The target is a helix-turn-helix transcriptional regulator from Enterobacteriaceae: MEDVFINKINIKINLYQYTIVYAKNSIIVLNDKMRNESVTIPKGSVALLERGLKIYLNINRFSESSPYEIISLTDNKLQDVIKIFDLFYSVRVNKCKMSRGLYDKVFIIDGNYINRLLFDEVRFKVKEGDEQYIYELACLLSRVTNLQSLYNSLYVSASNFFTDKVRKIIEKDLSKKWRLSTISDELNISEVAIRKKLDSEGINFNQVLLDVRMQAAVRLILNGEYHVNKISTLIGMSSTSYFIKIFSSYYGTTPKQFYLYHKTKK

The starting binder is a nanobody of 115 residues: QLQLVESGGGLVQAGGSMRLSCAASRNIDRVFFGWHRQAPGKQRELVAKILGAFPDYADSVKGRFTISRDNTKNTVYLQMNSLKVEDTAVYYCAAISLSTIKAYWGQGTQVTVSS

The predicted pose of the binder on its target:
């Protein structure tokens, strides 16, 4: 049992940040069940995923090594890239299609040596807290064949959302008992105004809190030894069994299965 | 704050050559540069860029125009050969500082190509 190698996992995700994925040792299939669309990220390629994607992932790994690596980008970094693209590439803000499908929101870059070097450099600098990676990031993103479509996706992802202000507050202290009243105090904005602003973005406070806590849970699982009790406490859930239930409903797989799939042997 | 001053524009016969200069007020080691142009009644278009040491060009000028930089003089150049009447435009030097991610524009210099 302890030597079982798990080759496949199915998870569902809601991306709240623009994400770059390197499919190092896996094939990743993205499924948008609402639109009945699918995109495959081939082994060894780099994929750019638009913020706000609600999709199902089928991940099939080929070794016990890490199946993929990710970079999550802030709206500020996307805005910086947009400024560079505005000045140095033949792109323009276009009216978006009324109906944007998965192929308008996911971009595949070949995983050749240069593109891997650019990805590795950005990831290294992000991990080190070095803010001086905009050149490498812009170069990597410019490798997409359809730069105009990518630019539109970046522009949509870089929009200033009120939801992000709420997320940043919650992220300061994940275990705190956050309520709409405590967010109101932090922002100096009435609870009614906060509810209206979130409603206009298609979300409510309880969902924002859940999203932040579930993302933090994944980061804790990926970055450390698996201690489900400790993770539950750190993200502000009082019951380990409740955490397991919510995580499983949110991601479509248990925290332990998620951990076992992603842990590196050797 | 970075200031950009273009020079070298003017009137030239078709088939002729002209060199534009863009002098920067500060060190340009961490600055990307480009040349844009805007013909009467048309949208501004990128003509050439140099990101670090790597130049690139619009298809309409490839093989005829050359962008270069001299960091010791804080200056970027656009050498324009085999000029056509279609190249008539106001040419703008543009830069972005990688330290602040701020864009800077020169005031432009007129290039007129006569047949």
């Amino acid at each position: 049992m302890e030597d079982v190698f798990i080759n496949k996992i199915n998870i569902k995700i809601n991306l709240y940040q623009y994400t770059i994925v390197y499919a190092k040792n896996s094939i990743i299939v993205l499924n948008d069940k609402m639109r009945n669309e699918s995109v495959t990220i081939p082994k060894g390629s780099v994929a750019l995923l638009e913020r706000g994607l609600k999709i199902y992932l089928n991940i099939n790994r080929f070794s016990e090594s890490s199946p993929y690596e990710i970079i999550s980008l802030t709206d500020n970094k996307l805005q910086d890239v947009i400024k560079i693209f505005d000045l140095f590439y033949s792109v323009r803000v276009n009216k978006c299609k009324m109906s944007r499908g998965l192929y308008d929101k996911v971009f595949i870059i070949d995983g050749n040596y240069i593109n891997r070097l650019l990805f590795d450099e950005v990831r290294f600098k992000v991990k080190e807290g070095d803010e001086q990676y905009i050149y490498e990031l812009a170069c990597l993103l410019s490798r997409v064949t359809n730069l105009q479509s990518l630019y539109n996706s970046l522009y949509v992802s870089a929009s200033n959302f009120f939801t992000d202000k709420v997320r940043k507050i919650i992220e300061k202290d994940l275990s705190k008992k956050w309520r709409l009243s405590t967010i109101s105090d932090e922002l100096n904005i009435s609870e009614v105004a906060i509810r209206k602003k979130l409603d206009s973005e298609g979300i409510n406070f309880n969902q924002v809190l859940l999203d932040v806590r579930m993302q933090a849970a994944v980061r804790l699982i990926l970055n450390g030894e698996y201690h489900v009790n400790k993770i539950s406490t750190l993200i502000g859930m009082s019951s380990t069994s409740y955490f397991i239930k919510i995580f499983s409903s949110y991601y479509g797989t248990t925290p332990k299965q998620f951990y076992l799939y992603h842990k590196t042997k050797k | 704050q970075l200031q950009l001053v273009e020079s070298g524009g003017g009137l030239v016969q078709a088939g002729g050559s002209m060199r534009l200069s863009c002098a920067a007020s500060r060190n340009i080691d961490r600055v990307f540069f480009g040349w844009h142009r805007q013909a009467p009644g048309k949208q501004r278009e990128l003509v050439a860029k140099i990101l670090g040491a790597f130049p690139d060009y619009a298809d309409s000028v490839k093989g005829r125009f050359t962008i270069s930089r001299d960091n010791t003089k804080n200056t970027v150049y656009l050498q324009m050969n085999s000029l056509k009447v279609e190249d008539t435009a106001v040419y703008y030097c543009a830069a972005i500082s990688l330290s602040t991610i701020k864009a800077y524009w020169g005031q432009g210099t007129q290039v007129t190509v006569s047949s």

The site is mostly helical. Target Ile84, Leu87, Phe88 and Tyr89 form a hydrophobic patch, flanked by the charged Asp80 and Lys83, and a second stretch of helix contributes Ile134 and Tyr135. The nanobody meets this surface with all three CDR loops and part of its framework: its Leu46 lies against target Phe88, its Trp105 against target Leu87, and its His36 forms a hydrogen bond to the backbone of that leucine. Numbering runs sequentially along each chain and follows no antibody scheme. All structures and outcomes here are computed predictions, and no binding has been measured.

The first variant changes binder phenylalanine 33 to tyrosine and lysine 49 to methionine. Phe33, in CDR1, only grazes target Phe88, while Lys49, in CDR2, rests on Phe88 and Tyr89. Predicted affinity is lower, and no reliable binding geometry emerges. Either the added hydroxyl or the loss of the lysine could be responsible.

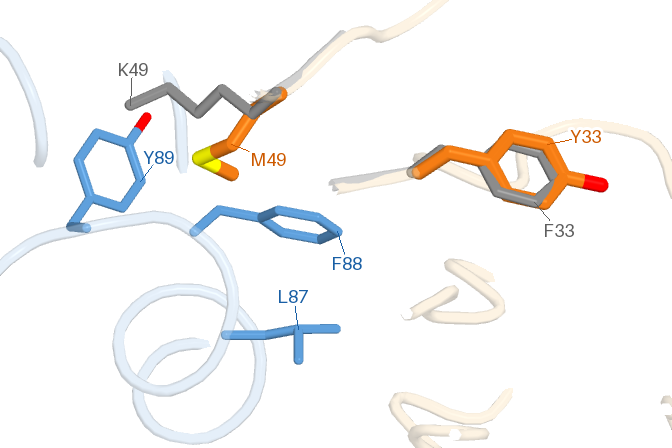
Lysine 49 to methionine and phenylalanine 33 to tyrosine are overlaid on the parent pose near target Leu87, Phe88 and Tyr89, with old side chains gray, new ones orange and target residues blue. The close-ups each come from a single predicted structure, whose polar contacts are dashed; the text follows the consensus of the predictions, so the two can differ.

In CDR3, isoleucine 101 to leucine alters a residue that touches target Asp80, Lys83 and Ile134. The variant comes out behind in the prediction, with its placement uncertain. Because the two side chains are isomers, the likely cause is the position of the branch in this particular loop setting.

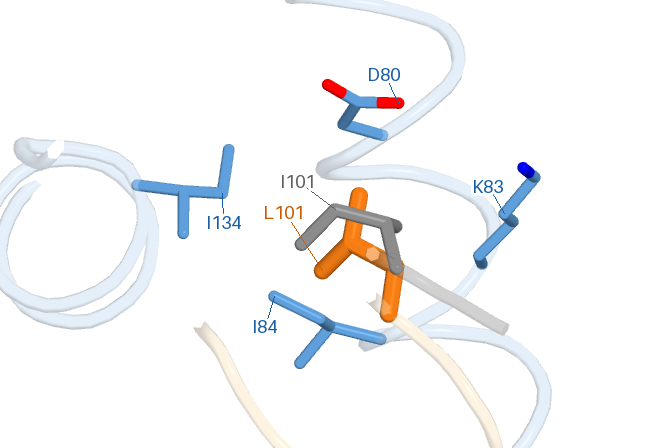
Isoleucine 101 to leucine is shown with target Asp80, Lys83, Ile84 and Ile134.

Aspartate 29 to glutamate is paired with alanine 103 to aspartate. Binder Asp29 has no persistent partner, and Ala103 just reaches target Leu87. The pair is inferior by the score and yields no dependable pose. A carboxylate beside a leucine would be costly to desolvate, although the two mutations are not separated.

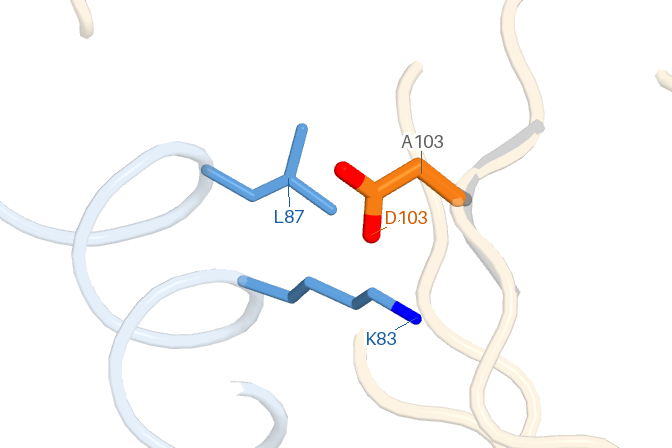
Alanine 103 to aspartate is overlaid on the parent pose beside target Lys83 and Leu87.

The next variant combines phenylalanine 32 to glutamine with lysine 49 to arginine. Binder Phe32 contacts target Phe88 and Tyr135, and Lys49 lies on Phe88 and Tyr89. Predicted affinity is lower, and the complex is poorly defined. Trading a ring for an amide among aromatic neighbours plausibly costs packing, but the bulkier arginine may contribute.

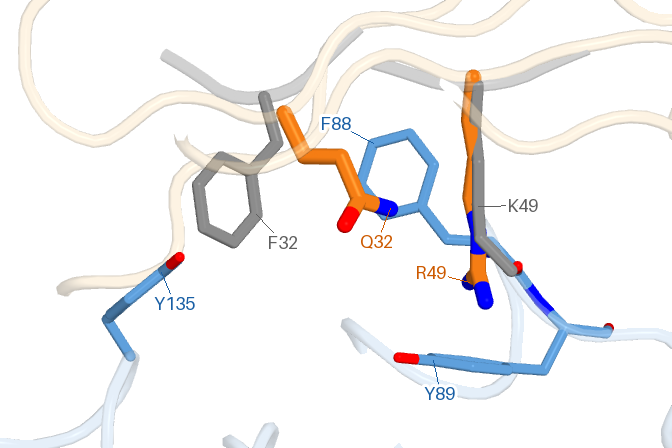
Lysine 49 to arginine and phenylalanine 32 to glutamine are overlaid on the parent pose with target Phe88, Tyr89 and Tyr135.

Serine 97 to aspartate changes a CDR3 residue that makes no lasting contact with the target. The prediction is essentially unchanged, so the starting design remains the parent sequence. Asp97 also finds no partner, which may be why its charge is tolerated. Elsewhere, binder Leu51 gains contact with target Tyr89, and binder Ile96 loses target Lys83.

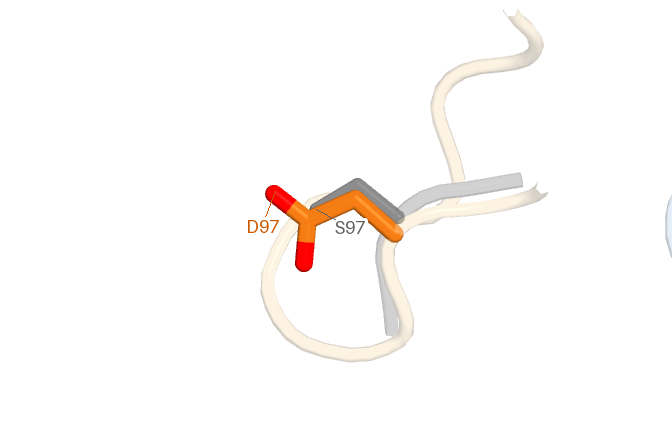
Serine 97 to aspartate is shown with no target residue near enough to draw.

Lysine 49 to isoleucine and isoleucine 101 to lysine exchange two residue types, the first resting on target Phe88 and Tyr89, the second on Asp80, Lys83 and Ile134. The variant comes out about level and is not retained. Ile49 keeps both aromatic contacts, while Lys101 trades packing for a salt bridge to target Asp80. Binder Arg30 engages target Tyr135 and Glu136, and binder His36 reaches Phe88, but binder Ile96 leaves Lys83 and Phe88. The gains and losses appear to cancel.

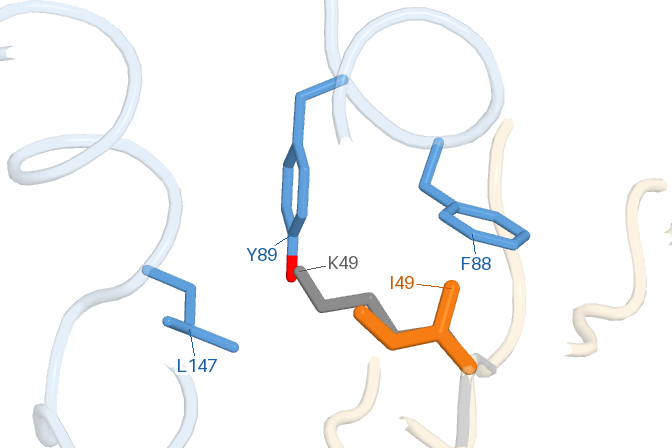
Lysine 49 to isoleucine is shown near target Phe88, Tyr89 and Leu147, with the parent laid onto the new pose.

Serine 97 to aspartate returns alongside alanine 103 to threonine. Of the two original residues, only Ala103 touches the target, lightly, at Leu87. This variant comes out ahead in the prediction and becomes the parent sequence, carrying both mutations. Thr103 now packs against Leu87, while Asp97 stays free of the target. Since the aspartate alone makes little difference, the gain probably comes from threonine, whose extra bulk can close a gap that alanine leaves.

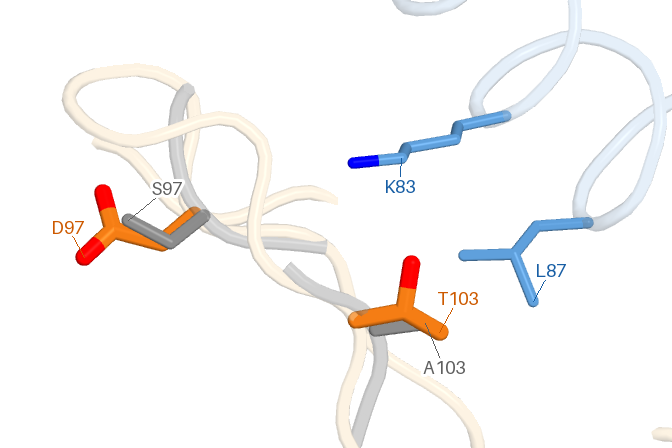
Alanine 103 to threonine and serine 97 to aspartate appear with target Lys83 and Leu87.

On this background, isoleucine 101 to glutamine replaces the side chain lying against target Asp80, Lys83 and Ile134. Predicted affinity is much lower, and the binder has no well-defined position. A neutral amide presumably gives up hydrophobic packing without offering the salt bridge available to lysine.

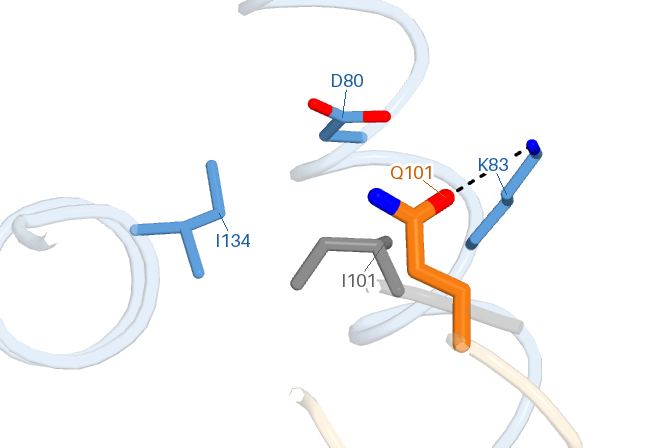
Isoleucine 101 to glutamine is shown with target Asp80, Lys83 and Ile134.

Leucine 98 to valine and isoleucine 101 to alanine shorten two CDR3 side chains. In the current parent, Leu98 only brushes target Ile134, whereas Ile101 sits against Asp80, Lys83 and Ile134. By the score the variant is inferior, and its docking is uncertain. Alanine may be too small to span those contacts, though this comparison alone cannot apportion the loss.

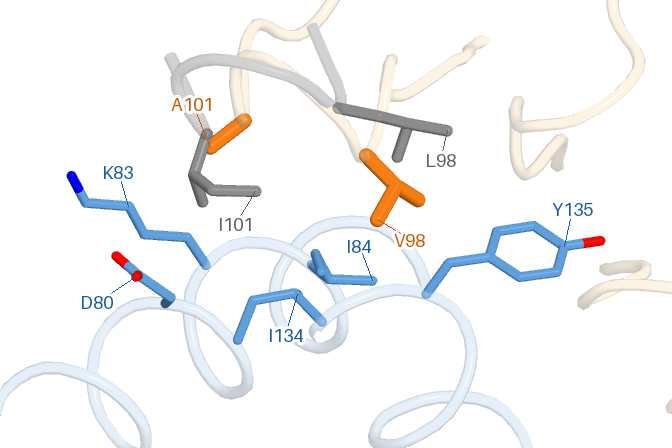
Isoleucine 101 to alanine and leucine 98 to valine appear among target Asp80, Lys83, Ile84, Ile134 and Tyr135.

Another variant takes arginine 30 to glycine and alanine 53 to isoleucine. Binder Arg30 here forms a hydrogen bond with target Gln132, and Ala53 has no regular contact. Predicted affinity is about the same, and the parent sequence stands. Neither new residue engages the target, suggesting that the hydrogen bond is worth little in this pose, as is common where water competes for polar groups.

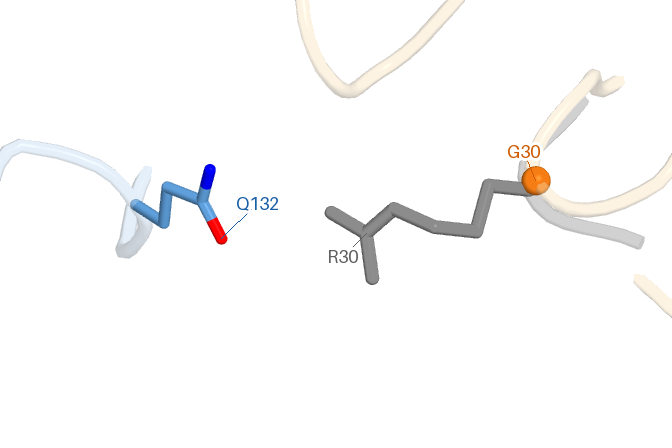
Arginine 30 to glycine is shown beside target Gln132.

Phenylalanine 32 to arginine comes with leucine 51 to valine. Both original residues lean on target Phe88, and Phe32 also meets Tyr135. The variant falls far behind in the prediction, without a credible pose. A charge placed among aromatic rings and a shorter reach at position 51 could each disrupt the hydrophobic cluster.

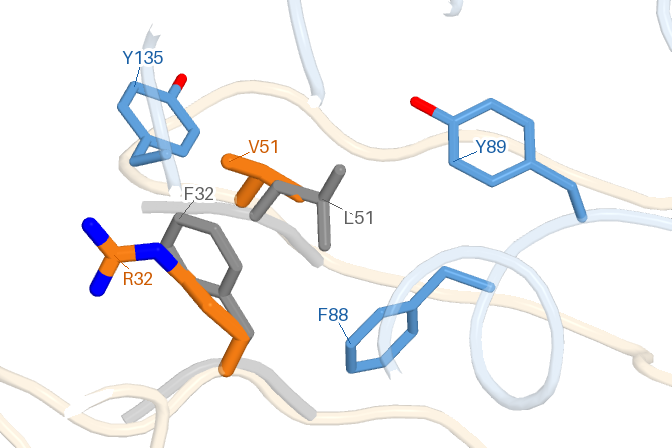
Leucine 51 to valine and phenylalanine 32 to arginine are overlaid on the parent pose with target Phe88, Tyr89 and Tyr135.

Leucine 98 to valine is next made alone, at the residue that skims target Ile134. Predicted affinity is much higher, and the mutation enters the parent sequence. The binder shifts, and Val98 nestles against target Ile84, Ile134 and Tyr135. Binder Arg30 now lies on Tyr135 and forms a salt bridge with target Glu136, while binder Phe32 reaches target Ala138. In exchange, binder Lys49 loses a hydrogen bond to the Phe88 backbone, and binder Ile96 and Ile101 part from Lys83 and Ile134, respectively. The compact, β-branched valine seems to let the surfaces fit more closely. This also points to Ala101 as the liability in the earlier pairing.

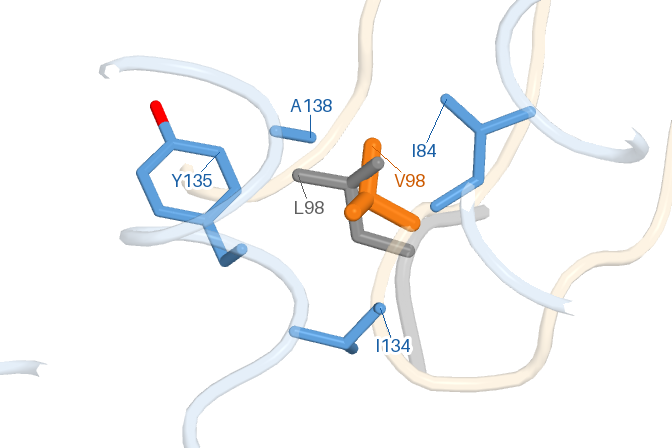
Leucine 98 to valine is shown with target Ile84, Ile134, Tyr135 and Ala138, with the parent laid onto the new pose.

Aspartate 56 to glycine is combined with isoleucine 101 to leucine. Asp56, in CDR2, has no stable contact, and Ile101 now touches target Asp80, Lys83 and Ile84. The variant is superior by the score, and both mutations are kept. Leu101 has the same partners as its predecessor, and Gly56 has none. Binder Leu51 gains target Ala138 and binder Phe54 gains target Cys139, while binder Phe32 loses Phe88. Glycine may free CDR2 to settle against the helix, or the shifted pose may suit leucine where the original did not. Neither mutation can be credited alone.

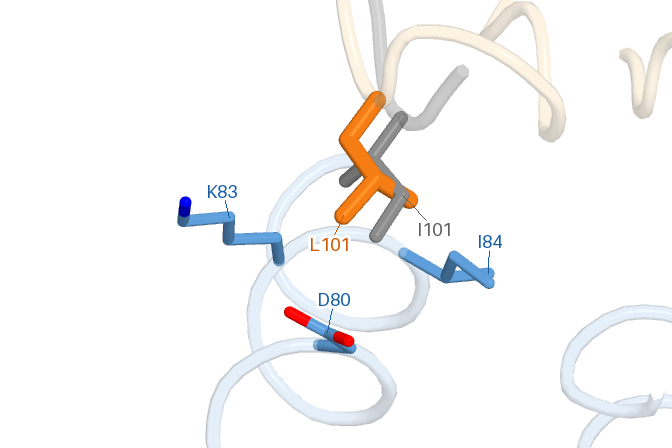
Isoleucine 101 to leucine is shown against target Asp80, Lys83 and Ile84.

Phenylalanine 32 to glycine removes a ring that now contacts target Ile84, Tyr135, Ala138 and Cys139. The prediction puts this variant far behind, with no trustworthy pose. The mutation probably leaves a cavity between the two stretches of target helix, and its cost is consistent with the losses in both earlier variants that replace Phe32.

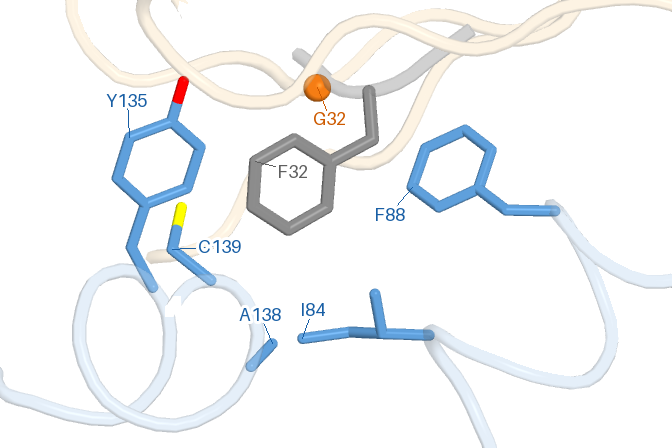
Phenylalanine 32 to glycine is shown with target Ile84, Phe88, Tyr135, Ala138 and Cys139.

The best design overall carries aspartate 56 to glycine, serine 97 to aspartate, leucine 98 to valine, isoleucine 101 to leucine and alanine 103 to threonine. Its interface is modelled with confidence, and its predicted affinity is far higher than that of the starting nanobody.

Its sequence is: QLQLVESGGGLVQAGGSMRLSCAASRNIDRVFFGWHRQAPGKQRELVAKILGAFPGYADSVKGRFTISRDNTKNTVYLQMNSLKVEDTAVYYCAAIDVSTLKTYWGQGTQVTVSS

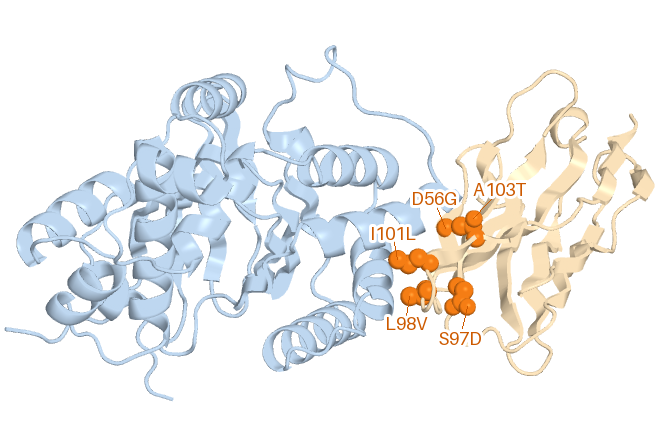
The final complex shows the target in pale blue and the binder in pale orange, with side chains that differ from the start as orange spheres.

Against this target, the predictions favor a closely fitted hydrophobic face. Binder Phe32 supplies a large ring spanning the two helical stretches, and position 98 does better with compact valine than with leucine. Target Leu87 is surrounded by binder Ala94, Ile96, Thr103 and Trp105, with His36 holding its backbone. Target Phe88 is covered by binder Leu46, Lys49 and Leu51, and binder Phe54 extends the interface to target Ile114, Leu118, Cys139 and Arg143. Position 101 suits a large aliphatic residue, with the choice between isoleucine and leucine depending on the rest of the binder. Charge is accommodated where it finds a partner, as binder Arg30 does in target Glu136, or where it stays clear of the target, as at Asp97. The predictions disfavor removing the ring at 32 and placing glutamine or alanine at 101. Less certainly, because the evidence comes from a paired mutation, they also disfavor an acid at 103 beside target Leu87.